Shaping a minibinder against a Nitrospira enzyme

The target is a putative gamma-glutamylcyclotransferase from Nitrospira sp., possibly just one domain of it.

Target sequence: MADWLFTYGTLQFPEVLQAVSGLISSGREAKAYGYSQYQMVDKLYPGMIADSEGITAGQVYAGVDHVAWGLLDRFEDPIYQRQEVEVHLSDGPSVIAHAYVVPVRYAHLLSGEPWISSWFAAHYLEDYVSRCRWFYHMITLT

The starting binder has 66 residues: QIFSDADLKNPNMREVIELFAELLKVKDEPGKKLKEIKALIIAKGLDLKKVMKKLEKQFKKEMFNR

Predicted structure:
């Protein structure tokens, strides 16, 4: 039984996903309806929050195992709640995936500005991947 | 507060924090750099597990900001 991950932020970049979790997977384009994503205040990454009129585009990945979930949970900002989200693949079907969601009580941590992945890639991605590799070594090498 | 006031007044702890900050500026070979930091912690007689946990929290904070 495949366990699905929906990403809408930095984990959408294969280099980041691999550095954090060890997963080597081509994501499938998907959308989460009822969620909006914004740049987090003073962070390099976004948060996704419940919003009845929102649509958040991202990637969904099958086959995430227990080890990868442990690495992802340790990597992600502790203000996120990992929870089940219905996501719709661009070819039509929906799946239940796990996503890192900003609880409504932390809405004040969202800037109200969209997170732009192409800006992140152009300015921060190389450095961010290096930081992710550092973090991975810190938590896996005793 | 990740580092306590006692930590920040401790010269041995400050030396570890400063080396960690310097080694993060050079992005290659994180395994080798982590080995160097662990060796310094041990040489200064600090609790390796406790100090590494604080450094992990500090790194994660800095990784996410800016």
């Amino acid at each position: 039984m495949a366990d699905w991950l929906f990403t809408y932020g930095t984990l959408q970049f294969p280099e980041v996903l691999q550095a954090v979790s060890g997963l080597i997977s081509s994501g499938r384009e998907a959308k989460a309806y009822g969620y909006s994503q914004y740049q987090m205040v003073d962070k390099l990454y976004p948060g996704m929050i419940a919003d009845s009129e929102g649509i958040t585009a991202g990637q969904v990945y099958a086959g995430v195992d227990h080890v990868a979930w442990g690495l992802l949970d340790r990597f992600e900002d502790p203000i996120y709640q990992r929870q089940e989200v219905e996501v719709h693949l661009s070819d039509g079907p929906s799946v239940i995936a796990h996503a890192y969601v900003v609880p409504v009580r932390y809405a004040h941590l969202l800037s109200g500005e969209p997170w732009i992945s192409s800006w992140f890639a152009a300015h921060y991605l190389e450095d961010y991947v290096s930081r992710c590799r550092w973090f991975y070594h810190m938590i896996t090498l005793t | 507060q990740i580092f306590s006031d006692a930590d920040l007044k401790n010269p041995n702890m400050r030396e570890v924090i400063e080396l960690f900050a310097e080694l993060l500026k050079v992005k290659d070979e994180p395994g080798k750099k982590l080995k160097e930091i662990k060796a310094l912690i041990i040489a200064k007689g600090l609790d390796l597990k406790k100090v590494m946990k604080k450094l992990e929290k500090q790194f994660k904070k800095e990784m996410f900001n800016r």

The site centers on a target helix carrying R131, W134, F135 and M138, flanked by residues 42 to 45 and 73 to 78. All structures and binding outcomes here are computed, not measured. Each trial mutates the best design so far and is compared with it.

Trial 1 combines V26->A, K27->L, K38->L and E62->D. Binder K27 forms a salt bridge with target D127, while V26, K38 and E62 only graze the target. Binding is predicted to be much weaker, with no reliable pose. The lost bridge may matter, but the mutations cannot be separated.

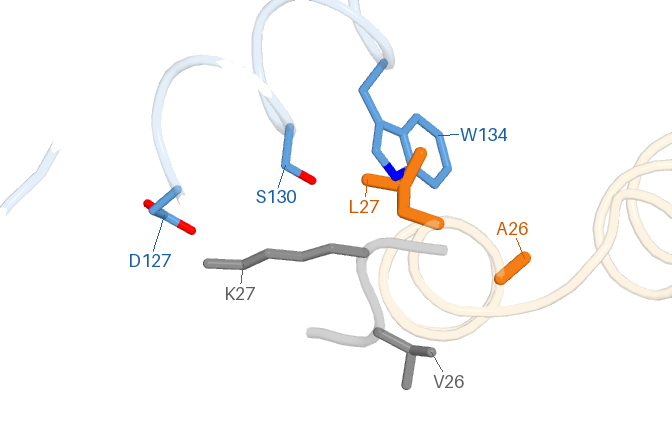
K27->L and V26->A on the earlier pose near target D127, S130 and W134, with old side chains gray, new ones orange and target residues blue. Only one of the repeated predictions is pictured each time, with dashes for its possible hydrogen bonds; the text counts only contacts that most of the models share.

Trial 2 makes P30->L in the binder's third helix, where proline rests against target W134 and H137. This is predicted to impair binding severely. No dependable pose emerges; perhaps leucine's branched bulk fits poorly beside these rings.

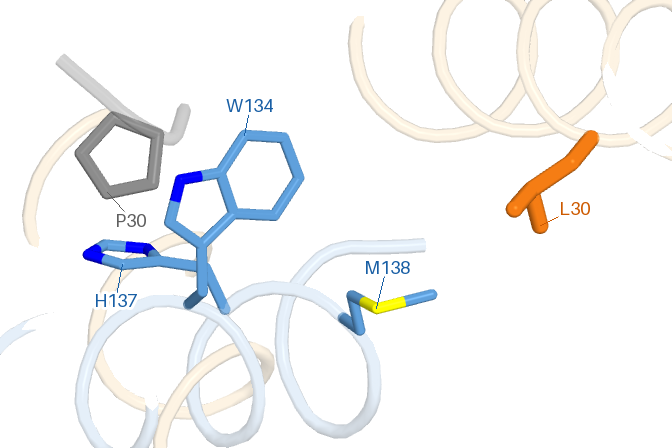
P30->L on the earlier pose, with target W134, H137 and M138.

Trial 3 tries L23->T at a second-helix leucine that brushes target W134. Predicted binding is about the same. Threonine sits against W134 and binder F20 gains contact with it, but K33 loses its own, which may even things out.

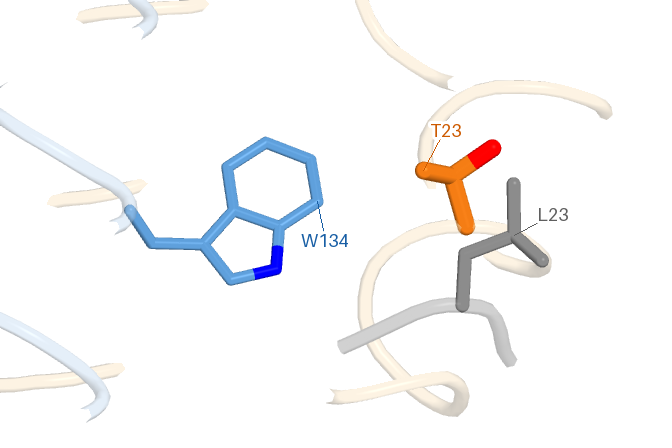
L23->T beside target W134.

Trial 4 brings F20->V, K27->L, K33->V and K60->V. The old residues meet, respectively, target M138, D127, W134 and the backbone of R74 and E76. The variant is predicted to bind far more weakly and has no trustworthy pose. Valine cannot make K60's hydrogen bonds, one of several possible causes.

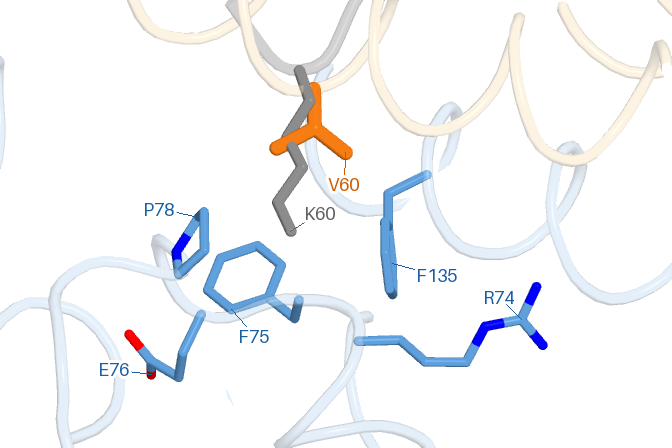
K60->V with target R74, F75, E76, P78 and F135.

Trial 5 pairs F59->M with R66->A. F59, in the binder's fourth helix, lies against target R131, W134, F135 and M138, and terminal R66 makes a backbone hydrogen bond with target D42. Predicted binding barely changes. Methionine keeps all but F135, and alanine retains the bond, which needs no particular side chain.

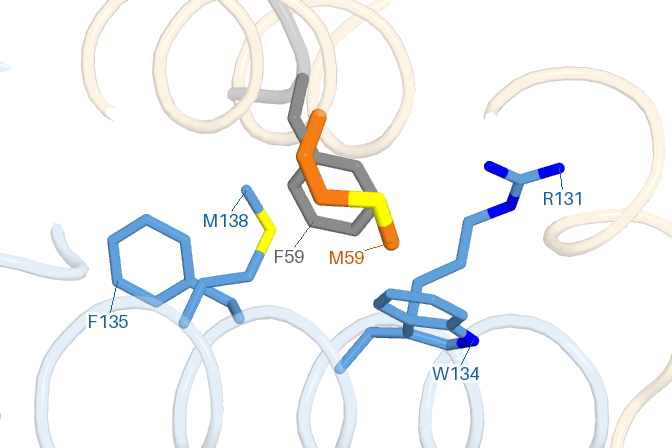
F59->M among target R131, W134, F135 and M138.

Trial 6 makes P30->E at the proline touching target W134 and H137. This is predicted to leave binding roughly unchanged. Glutamate only skims H137 and binder K33 and L34 lose contacts, but new hydrogen bonds from D28 to target W134 and E29 to target S130 may compensate. Proline is evidently not essential.

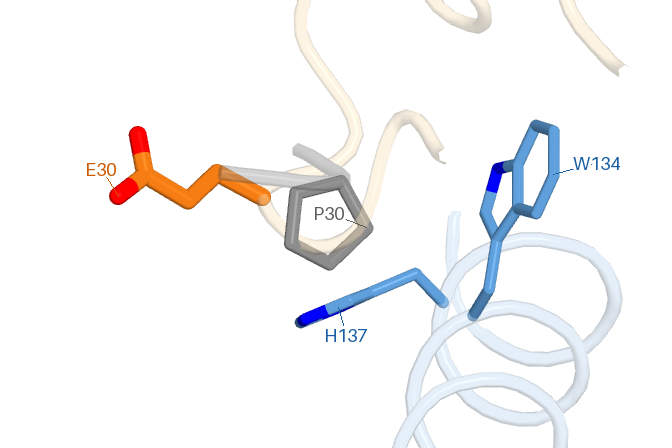
P30->E near target W134 and H137.

Trial 7 combines L23->M, K27->M and L34->Y. L23 grazes target W134, K27 pairs with target D127, and third-helix L34 nestles against target W134, H137 and M138. The set is predicted to impair binding, and its pose is uncertain. Tyrosine may be too large, though the salt bridge goes too.

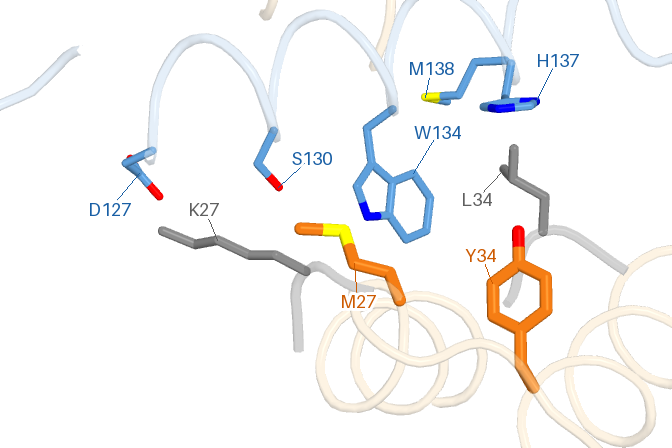
K27->M and L34->Y on the earlier pose, with target D127, S130, W134, H137 and M138.

Trial 8 makes N65->L in the binder's tail, where asparagine hydrogen-bonds to target K43. It is predicted to improve binding and is carried forward. Leucine touches the target only lightly, but binder K27 now lies against target R131 and W134, with a backbone hydrogen bond to the latter. The benefit may come indirectly, through how the binder sits.

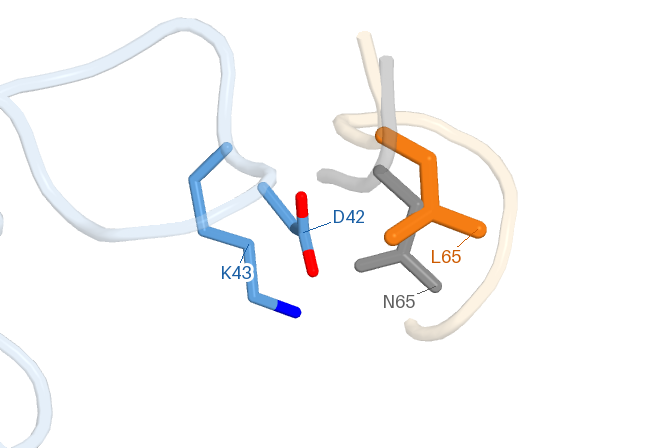
N65->L near target D42 and K43.

Trial 9 pairs L34->I with K38->F. L34 contacts target W134, H137 and M138, and K38 now hydrogen-bonds to the backbone of target L141. Predicted binding drops sharply. Isoleucine keeps leucine's partners, while phenylalanine leans on target L141 and T142 without the bond, and K27 loses its new contacts. Those losses may outweigh the added packing.

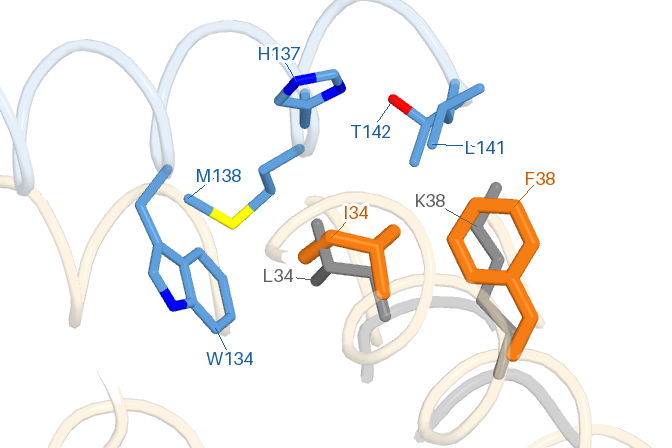
L34->I and K38->F with target W134, H137, M138, L141 and T142.

Trial 10 makes L34->F alone, at the same leucine facing target W134, H137 and M138. The design is predicted to bind much more weakly. The ring also reaches target L141, yet binder K27 again loses R131 and W134. A bulkier residue plausibly nudges the neighboring loop away.

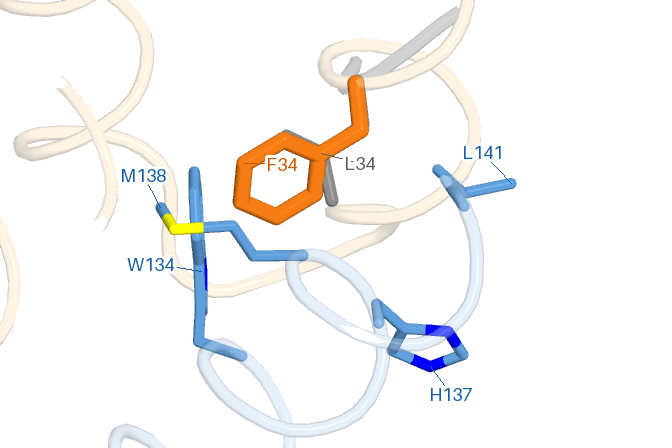
L34->F against target W134, H137, M138 and L141.

Trial 11 joins P30->V, at the proline on target W134 and H137, with K35->V, at a lysine lacking steady target contact. A large loss of binding is predicted, with no convincing pose. Valine is a poor helix former, so two might unsettle the third helix.

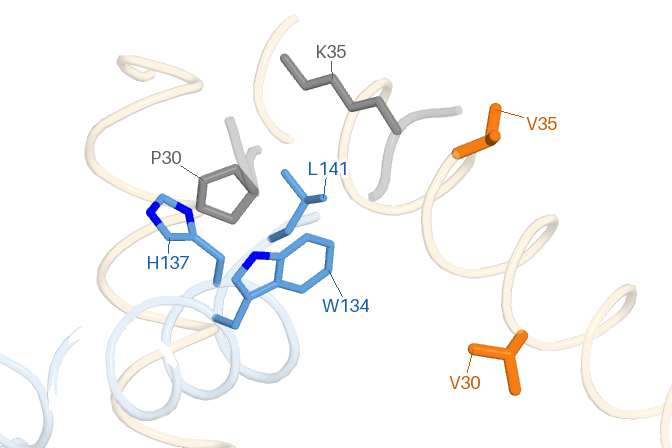
P30->V and K35->V on the earlier pose, with target W134, H137 and L141.

Trial 12 makes L24->K and K27->L. L24 touches target W134, as does K27, whose positive charge now sits near target R131. The pair is predicted to bind more tightly and is kept. K24 still meets W134, and L27 fits against target S130, R131 and W134. Removing repulsion while preserving packing is a likely explanation. K27->L also appeared in trials 1 and 4, but with other mutations and while K27 still paired with D127.

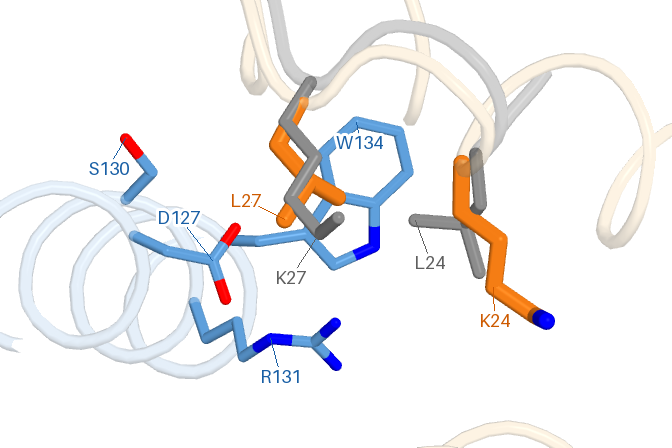
K27->L and L24->K with target D127, S130, R131 and W134.

Trial 13 tries E56->Y and K60->L in the fourth helix. E56 forms a salt bridge with target R74, and K60 hydrogen-bonds to the backbone of target R74, F75 and E76. The change is predicted to impair binding greatly. Tyrosine still bonds to R74, without the charge, and leucine retains only target F135. This edge probably needs its polar partners.

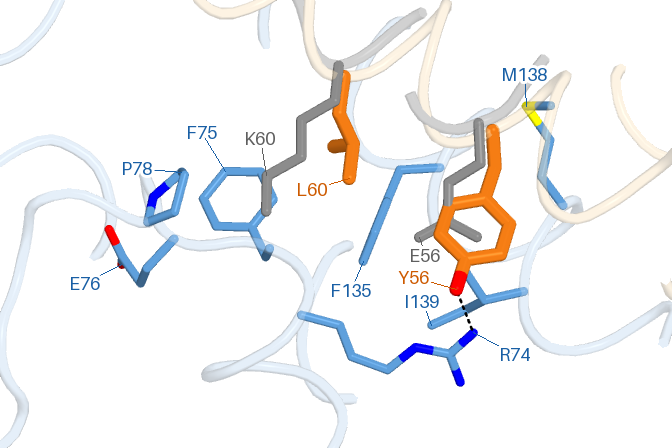
E56->Y and K60->L with target R74, F75, E76, P78, F135, M138 and I139.

Trial 14 combines L23->M, D28->E, K33->P and R66->H. L23 and D28 skim target W134, K33 rests on it, and R66 brushes target residues 42 to 44. Predicted binding is far weaker, and no pose is reliable. Proline within the third helix is a plausible cause, though it is not tested alone.

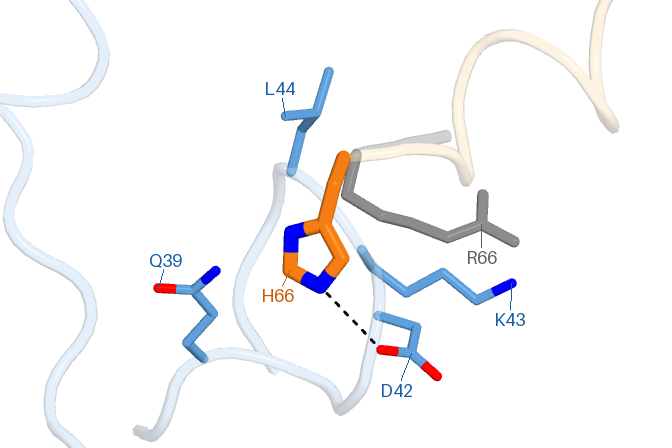
R66->H near target Q39, D42, K43 and L44.

Trial 15 makes K24->I, G31->I and F64->I. K24 touches target W134, G31 hardly reaches target H137 and L141, and F64 lies on target Y45, F75 and Y128. Together they are predicted to improve binding, and all are kept. I24 stays on W134, I31 packs against H137 and L141, and I64 settles among target F75, R131, C132 and F135. Binder L65 and R66 gain backbone hydrogen bonds to target K43 and L44. Better hydrophobic filling and a better anchored tail may both contribute.

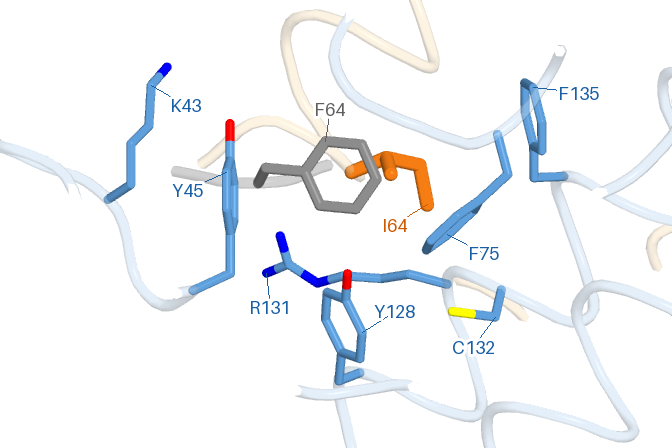
F64->I with target K43, Y45, F75, Y128, R131, C132 and F135.

Trial 16 brings L23->Y, V26->N, L34->I and I42->E. Only L34 has steady contacts, with target W134, H137 and M138. Tighter binding is predicted, and all four carry forward. I34 adds target L141, Y23 and N26 graze W134, and binder E42 stays clear of the target. No single mutation can be credited, but isoleucine's acceptance here points to K38->F, or the different background, as the trouble in trial 9.

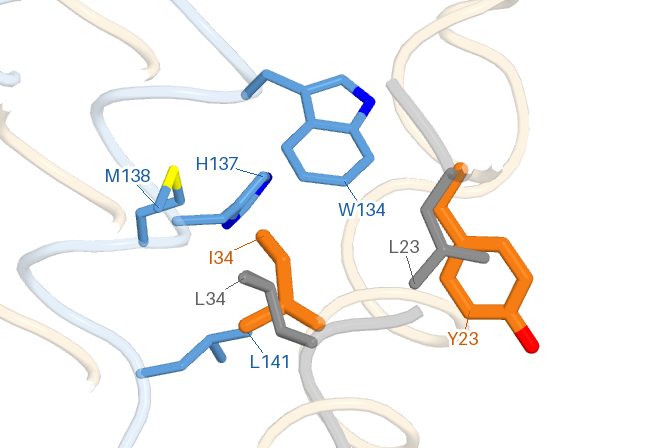
L34->I and L23->Y with target W134, H137, M138 and L141.

Trial 17 combines L27->I, K33->L and R66->D. L27 contacts target S130, R131 and W134, K33 touches W134, and R66 now has a salt bridge with target D127 and a backbone bond to target L44. The variant is predicted to bind far more weakly. L33 keeps W134, but I27 loses R131 and a backbone bond to W134, and D66 loses both tail links. Either disruption could be responsible.

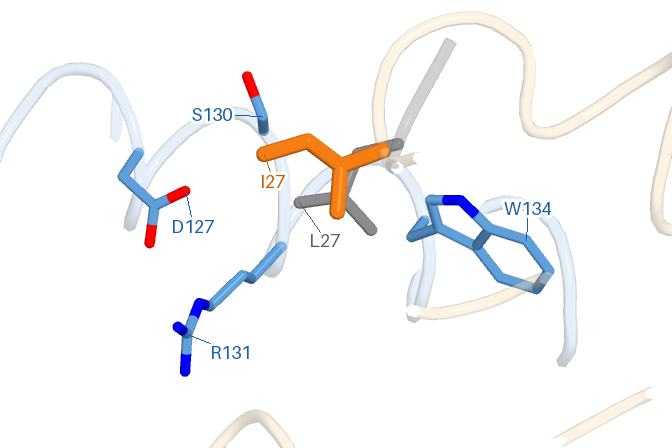
L27->I with target D127, S130, R131 and W134.

Trial 18 pairs D28->R, at a loop residue skimming target W134, with E56->Q, at the salt bridge to target R74. Predicted binding holds about level, so neither is kept. R28 remains peripheral, while glutamine hydrogen-bonds to R74 and the backbone of target M138, apparently making up for the lost charge.

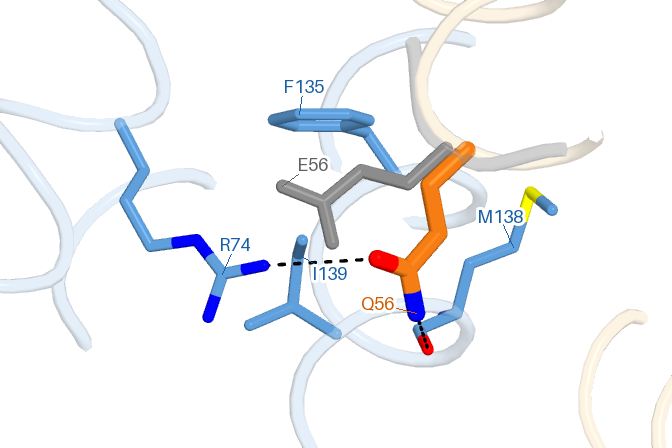
E56->Q with target R74, F135, M138 and I139.

The best design overall comes from trial 16 and incorporates trials 8, 12 and 15. It is predicted to bind much more tightly than the start, with a confidently modelled interface.

Final sequence: QIFSDADLKNPNMREVIELFAEYIKNLDEPIKKIKEIKALIEAKGLDLKKVMKKLEKQFKKEMILR

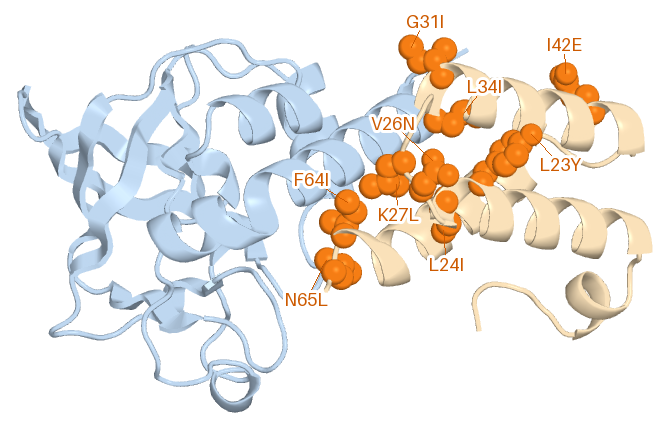
The final complex, with the target pale blue, the binder pale orange and side chains that differ from the start as orange spheres.

The predictions favor a close, largely hydrophobic cover over target W134, F135, H137, M138 and L141, supplied by binder F20, I24, L27, P30, I31, I34 and F59, with I64 beside target F75 and C132. Medium aliphatic side chains suit positions 27, 31, 34 and 64, although these mostly arrived in groups, and methionine can serve at 59.

Around that cover, they favor polar anchors: binder K60 at the backbone of target R74 and E76, glutamate or glutamine at 56 facing target R74, and K38 at the backbone of target L141. In the tail they favor L65, and R66 ends up paired with target D127. The clearest things to avoid are leucine at 30 and an aromatic ring at 34. Evidence from combined mutations also argues against hydrophobic replacements for K38 or K60, aspartate at 66, and proline or paired valines within the third helix.